The target is the ribosomal silencing factor RsfS from the Cyanobacteriota/Melainabacteria group.

Target sequence: MRTKVSTEKIVEAVIAAAEAKQAVDLVMVDVRKNSAVTDYIVICSGESTPQIRAIEKAVDDELRKKNIKQFRWEGVTGSGWVILDLGSIVVHVMDESERKYYNLEGLWGKDAIIYHY

Starting nanobody (VHH), numbered sequentially along the chain: EVQLVESGGGLVQAGGSLRLSCAASGFTSGFLAMDWYRQAPGKQRVVVASINAGGDTRYSNSVKGRFTISRDNAKNTVYLQMNSLKPEDTAVYYCAAQLFDRSYATIVTYWGQGTQVTVSS

Structure prediction before any mutation:
Amino acid sequence: MRTKVSTEKIVEAVIAAAEAKQAVDLVMVDVRKNSAVTDYIVICSGESTPQIRAIEKAVDDELRKKNIKQFRWEGVTGSGWVILDLGSIVVHVMDESERKYYNLEGLWGKDAIIYHY
Amino acid sequence: EVQLVESGGGLVQAGGSLRLSCAASGFTSGFLAMDWYRQAPGKQRVVVASINAGGDTRYSNSVKGRFTISRDNAKNTVYLQMNSLKPEDTAVYYCAAQLFDRSYATIVTYWGQGTQVTVSS
Repeated sequence: MRTKVSTEKIVEAVIAAAEAKQAVDLVMVDVRKNSAVTDYIVICSGESTPQIRAIEKAVDDELRKKNIKQFRWEGVTGSGWVILDLGSIVVHVMDESERKYYNLEGLWGKDAIIYHY
Repeated sequence: EVQLVESGGGLVQAGGSLRLSCAASGFTSGFLAMDWYRQAPGKQRVVVASINAGGDTRYSNSVKGRFTISRDNAKNTVYLQMNSLKPEDTAVYYCAAQLFDRSYATIVTYWGQGTQVTVSS
């Protein structure tokens, strides 16, 4: 039986990858009490298209190191919002204008614990 | 089930006005934005206006100053007031809703059927 990487180790790697690329306002929302499918939502911002692309690549590299090969970013990097749905973890990388406009963090209000990095 | 029904399209002379409506039903939670898109013959569907849950609006450069998006929360209806219409505005106009699915923590987009706007010169 092959060793399966825990959700917590995957989310820690995602956060570290985003931090390494200087992602802005990096947060993790613990939604385990609010969702039957997803455990964690990671939200962060890039200040430019190249930075968003760097965050995507850093996350991709970490997932491949953990032998996670079947994943795809949705959205167009130049659009200012890309999403990676890993099932138990969903990653949102947004430019600052898109993040303010959609206010994903506000959807949870006081229903979930938000961790800031 | 979320349903979006557009109305108000038609034929109008250049310089005229039309008001599109999008009646929305079946919302549960997680509303992010409602948008108007248009698709001209042989072209890709593009966003022309957006209104978010807080009431902030965005417009494409091609319609700024001429089109106004608004929402009536009591009726769950979004409007697009289109003034100073040009032949280049001829397209099928679609209403779209961007919702957050709290069960799956993902974004889901719902589309209406579209309404034709034709602007003659």

All structures and binding outcomes here are predicted by computation, and none has been measured.

## Round 1: L32Y

L32Y replaces a CDR1 leucine that rests against target Y102, L104 and L107. The modelled interaction gets much weaker, so the starting design remains the current lead. The variant has no reliable pose, possibly because tyrosine is too large for this hydrophobic patch.

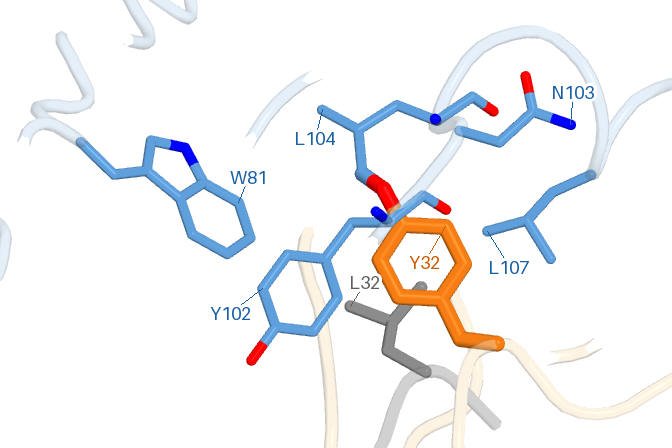
L32Y near target W81, Y102, L104 and L107, with the old side chain gray, the new one orange and target residues blue. Throughout, dashed lines are the polar contacts of just the one model drawn; the text follows the consensus of the predictions, so the two can differ.

## Round 2: L32F

L32F swaps the same leucine, beside target Y102, L104 and L107, for a ring with no hydroxyl. Predicted affinity decreases sharply, and the binder cannot be placed with confidence. Since both aromatics lose, bulk or shape is a likelier problem than polarity.

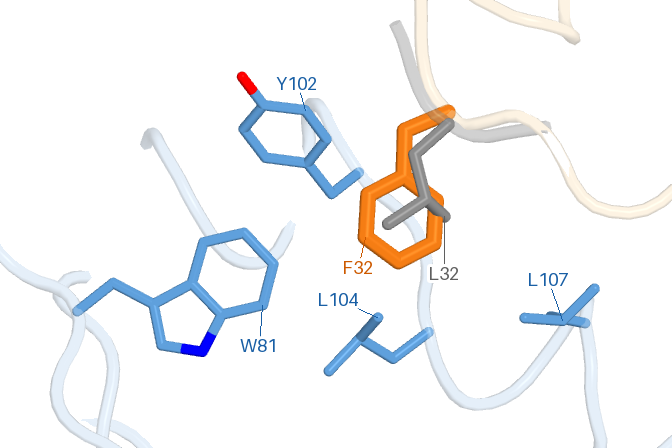
L32F with target W81, Y102, L104 and L107.

## Round 3: R58I

R58I removes a CDR2 arginine that forms a salt bridge with target E98, hydrogen-bonds to the S97 backbone and lies against Y101. The result is a far weaker modelled interaction, with no dependable pose. Isoleucine is short and uncharged, so the missing polar contacts are a plausible cause.

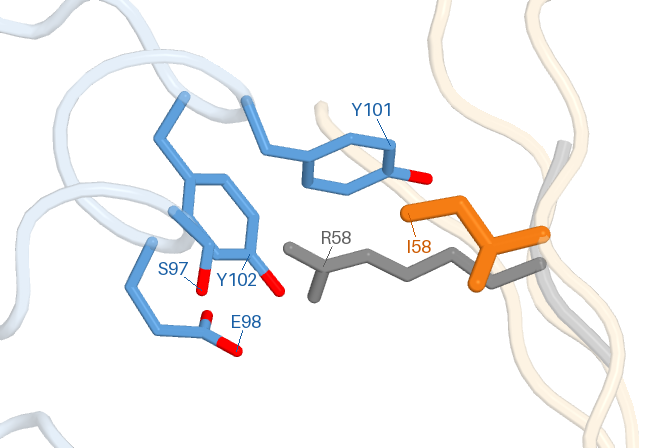
R58I with target S97, E98, Y101 and Y102.

## Round 4: S50R

S50R enlarges a CDR2 serine whose backbone and side chain both hydrogen-bond to target Y101. Predicted affinity decreases steeply. No clear binding mode emerges, and there may be too little room for arginine so close to the tyrosine.

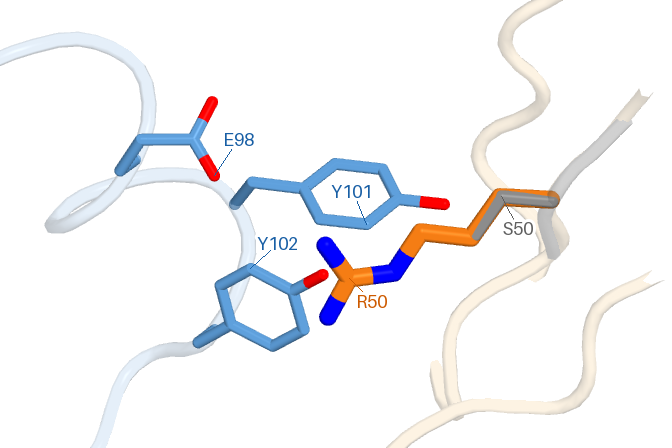
S50R laid onto the current lead's pose, with target E98, Y101 and Y102.

## Round 5: A33V

A33V adds bulk to a CDR1 alanine that only grazes target Y101 and Y102. The modelled interaction gets weaker. The pose is too uncertain to give new contacts, but a branched side chain may crowd the tyrosines or shift the binder's loop.

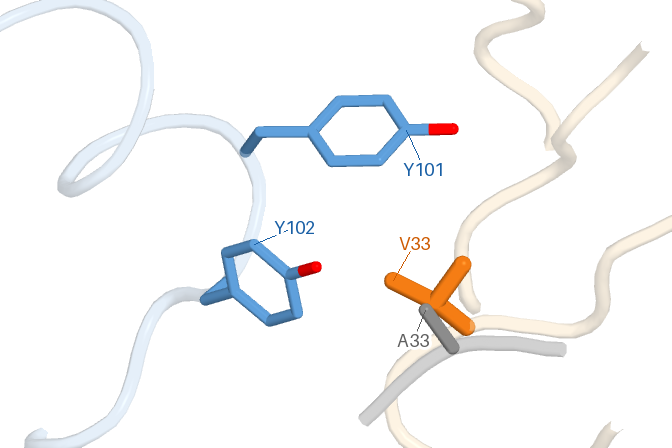
A33V beside target Y101 and Y102.

## Round 6: N52I

N52I changes a CDR2 asparagine that sits against target Y101, hydrogen-bonding to it through its own backbone and to the tyrosine's backbone through its side chain. A large decrease in predicted affinity follows, and the pose is unresolved. Isoleucine's side chain cannot hydrogen-bond, which probably contributes.

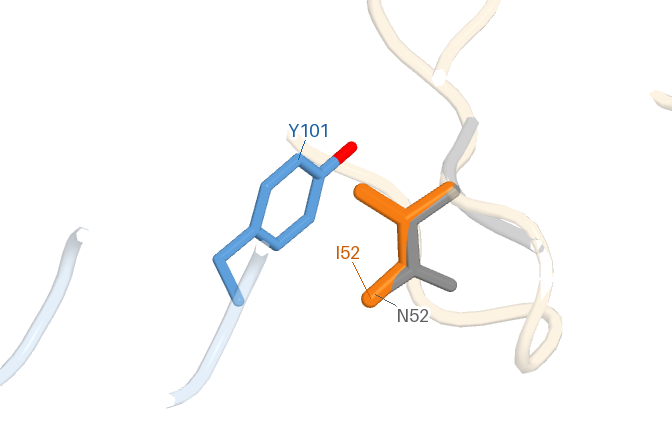
N52I laid onto the current lead's pose, with target Y101.

## Round 7: N52Q

N52Q keeps the amide that bonds to the backbone of target Y101 but moves it one carbon farther out. The modelled interaction gets much weaker, leaving no trustworthy pose. This suggests that the amide's exact reach matters along with its chemistry.

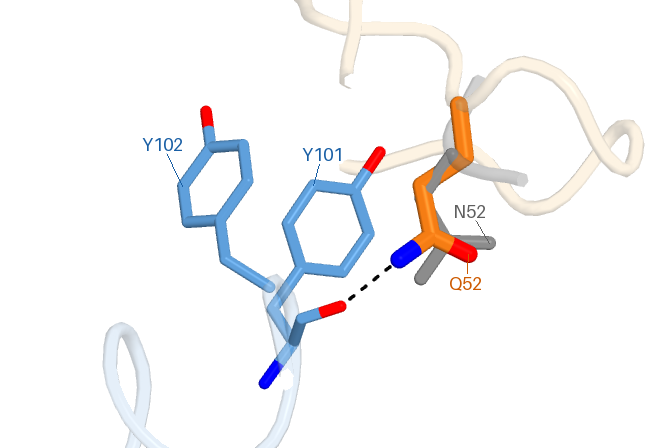
N52Q beside target Y101 and Y102.

## Round 8: N52L

N52L trades the asparagine bonded to target Y101 for a nonpolar residue of similar shape. Predicted affinity decreases greatly, and the binder's placement is uncertain. Taken together, the mutations here imply that the site needs both asparagine's length and its polar tip.

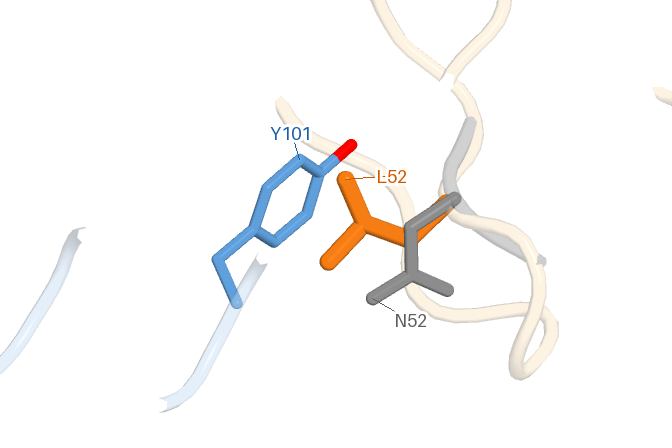
N52L laid onto the current lead's pose, with target Y101.

## Round 9: R58Y

R58Y puts an aromatic ring in place of the arginine that contacts target S97, E98 and Y101. The modelled interaction is far weaker, with no convincing pose. Tyrosine can pack and hydrogen-bond, but that apparently cannot replace a positive charge next to E98.

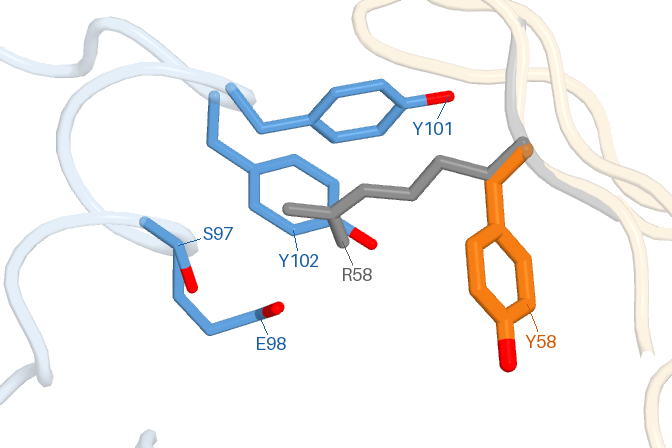
R58Y laid onto the current lead's pose, with target S97, E98, Y101 and Y102.

## Round 10: R102L

R102L replaces a CDR3 arginine that leans on target W108 and forms a salt bridge with D111. Predicted affinity increases greatly, and this variant becomes the current lead.

The leucine gives up the salt bridge, keeps W108 and also reaches target L107. Nearby, binder F100 gains contact with target H92, and the backbone of binder S103 gains a hydrogen bond to target T38. A compact hydrophobic side chain probably suits this nonpolar helical surface better and helps CDR3 settle against the target.

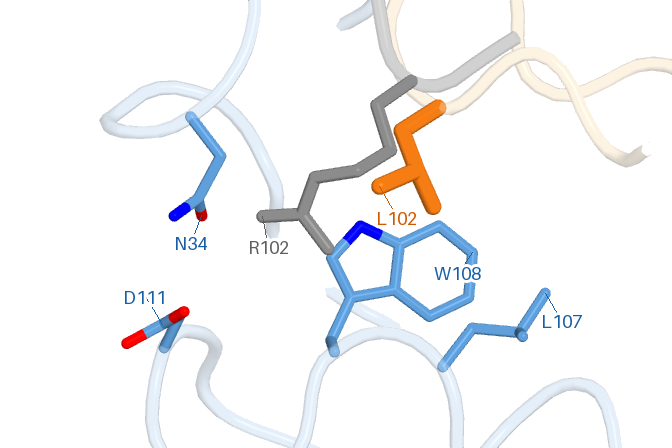
R102L with target N34, L107, W108 and D111.

## Round 11: R58V

On the lead carrying R102L, R58V shortens the side chain that meets target S97, E98 and Y101. The modelled interaction gets much weaker and yields no reliable pose. Like isoleucine, valine presumably lacks the reach and charge this site needs.

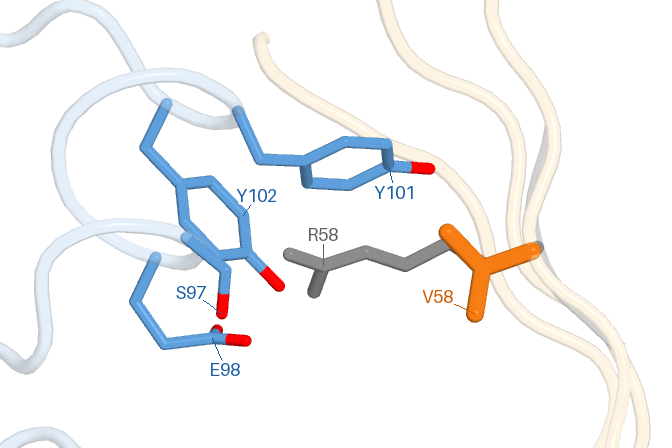
R58V laid onto the current lead's pose, with target S97, E98, Y101 and Y102.

## Round 12: S103D

S103D puts a negative charge on a CDR3 residue whose backbone hydrogen-bonds to S35 and T38 in a target loop. The modelled interaction gets much stronger, making R102L/S103D the current lead. Aspartate keeps the same backbone bonds, so the contacts do not explain the gain. It may stabilize the turn that presents this backbone to the target.

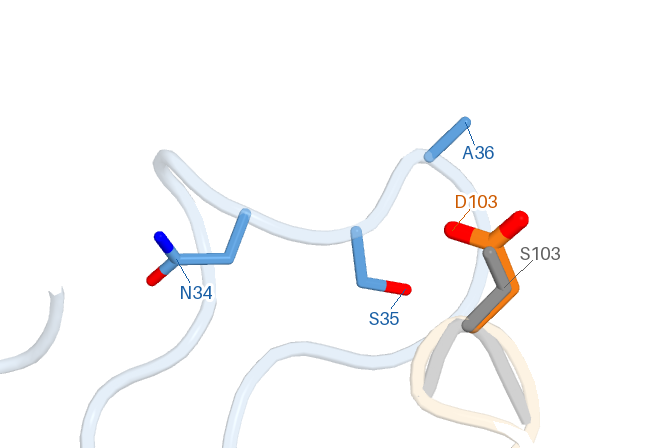
S103D beside target N34, S35 and A36.

## Round 13: R58Q

R58Q substitutes a neutral, polar side chain for the arginine touching target S97, E98 and Y101. Predicted affinity decreases sharply. Glutamine loses those contacts and merely brushes target G78, which suggests that the binder has shifted. Polarity without charge seems insufficient here.

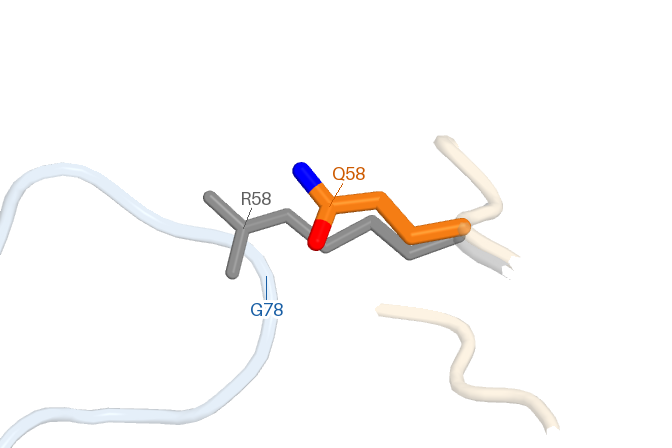
R58Q near target G78, with the old binder laid onto the new pose.

## Round 14: Y104I

Y104I exchanges a CDR3 tyrosine lying against target V37 for a smaller, branched residue. The modelled interaction gets weaker. Isoleucine still touches V37, so the contacts offer no clear reason, though a broad ring may cover the valine better.

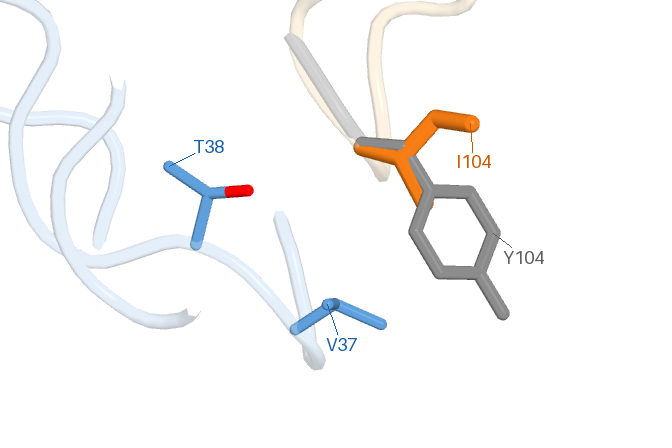
Y104I beside target V37 and T38.

## Round 15: R58W

R58W brings a large ring system to the position where arginine pairs with target E98 and contacts S97 and Y101. Predicted affinity decreases by a wide margin, and no pose is well supported. Aliphatic, polar and aromatic replacements all remove the positive charge, which points to the salt bridge as the likely requirement.

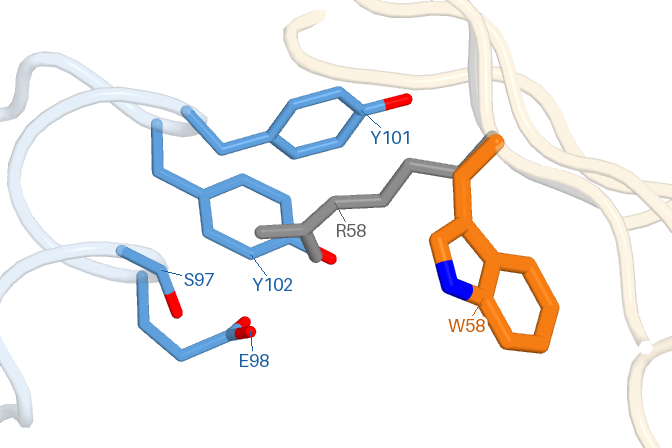
R58W laid onto the current lead's pose, with target S97, E98, Y101 and Y102.

## Round 16: F100L

F100L trims a CDR3 phenylalanine nestled among target H92, L104, L107 and W108. Predicted affinity decreases. Leucine retains L107 and W108 but loses H92 and L104. Elsewhere, binder D56 gains a backbone hydrogen bond to target Y101 and binder T106 meets target D85, but these apparently do not offset a less well filled pocket.

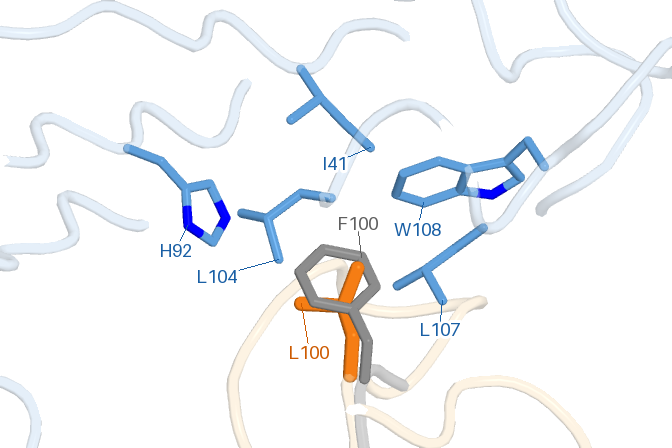
F100L with target I41, H92, L104, L107 and W108.

## Round 17: A105F

A105F enlarges a CDR3 alanine that fits against target T38, I41 and V90 while its backbone hydrogen-bonds to H92. The modelled interaction becomes weaker.

Phenylalanine keeps T38, I41 and the H92 bond, loses V90, and reaches target V31, S35 and W108. Binder L32 trades target L107 for W81, and binder L102 loses target W108, while binder Y37 and T106 pick up target T77 and D85, respectively. The ring seems to rearrange the interface, buying new contacts at the expense of better-fitting ones.

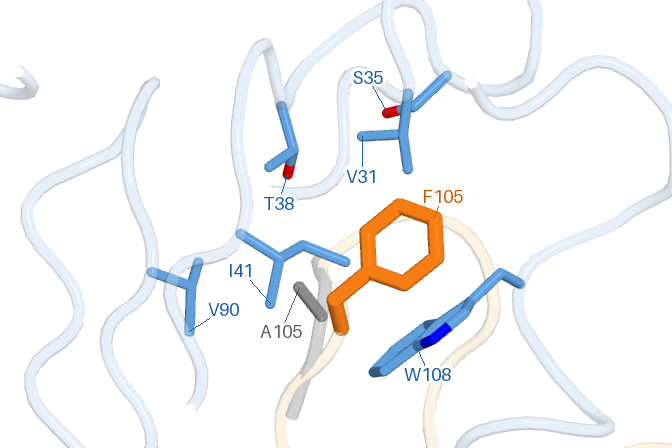
A105F with target V31, S35, T38, I41, V90 and W108.

## Round 18: I107P

I107P places proline in CDR3 where isoleucine rests on target W81. Predicted affinity increases, and the mutation joins the current lead. Proline touches both W81 and I83 on the target strand. Its compact ring may fit this surface more snugly, and its restricted backbone may steady the loop.

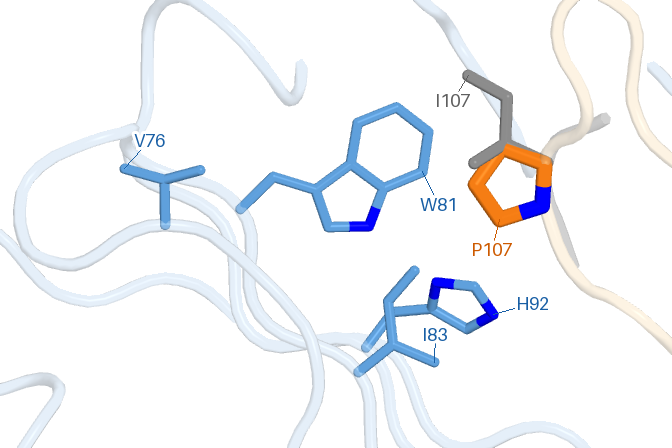
I107P with target V76, W81, I83 and H92.

## The best design and what RsfS wants

The best design of the series is R102L/S103D/I107P, with a confidently modelled interface and much higher predicted affinity than the start.

Its sequence: EVQLVESGGGLVQAGGSLRLSCAASGFTSGFLAMDWYRQAPGKQRVVVASINAGGDTRYSNSVKGRFTISRDNAKNTVYLQMNSLKPEDTAVYYCAAQLFDLDYATPVTYWGQGTQVTVSS

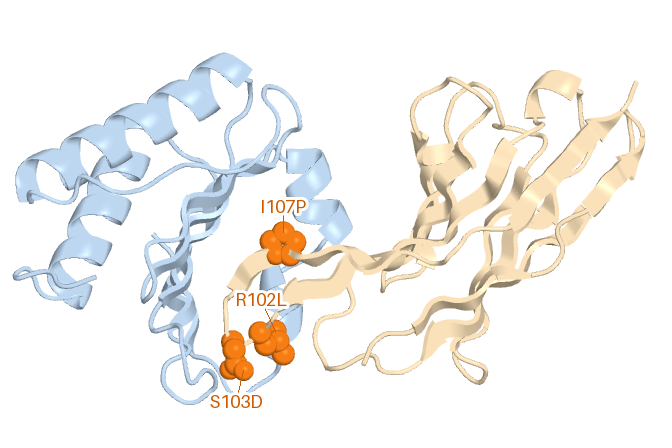
The whole complex, with the target pale blue, the binder pale orange and the R102L/S103D/I107P side chains as orange spheres.

The predictions favor a precise polar fit between CDR2 and the target helix bearing E98 and Y101. On the binder, that means a small serine at 50, asparagine at 52 and positively charged arginine at 58. Every replacement tried at these positions makes the modelled interaction far weaker.

Around target L104, L107 and W108, they favor hydrophobic side chains of matched size: leucine at binder 32 and 102, and phenylalanine at 100. At 102, leucine is preferred even at the cost of a salt bridge. The rest of CDR3 does best with aspartate at 103 beside target S35 and T38, tyrosine at 104 on target V37, a small alanine at 105 against target I41 and V90, and proline at 107 on target W81 and I83.

The predictions argue against adding bulk at binder 32, 33, 50 or 105, replacing the aromatic rings at 100 and 104 with aliphatic side chains, changing the length or polarity of N52, and removing the charge of R58.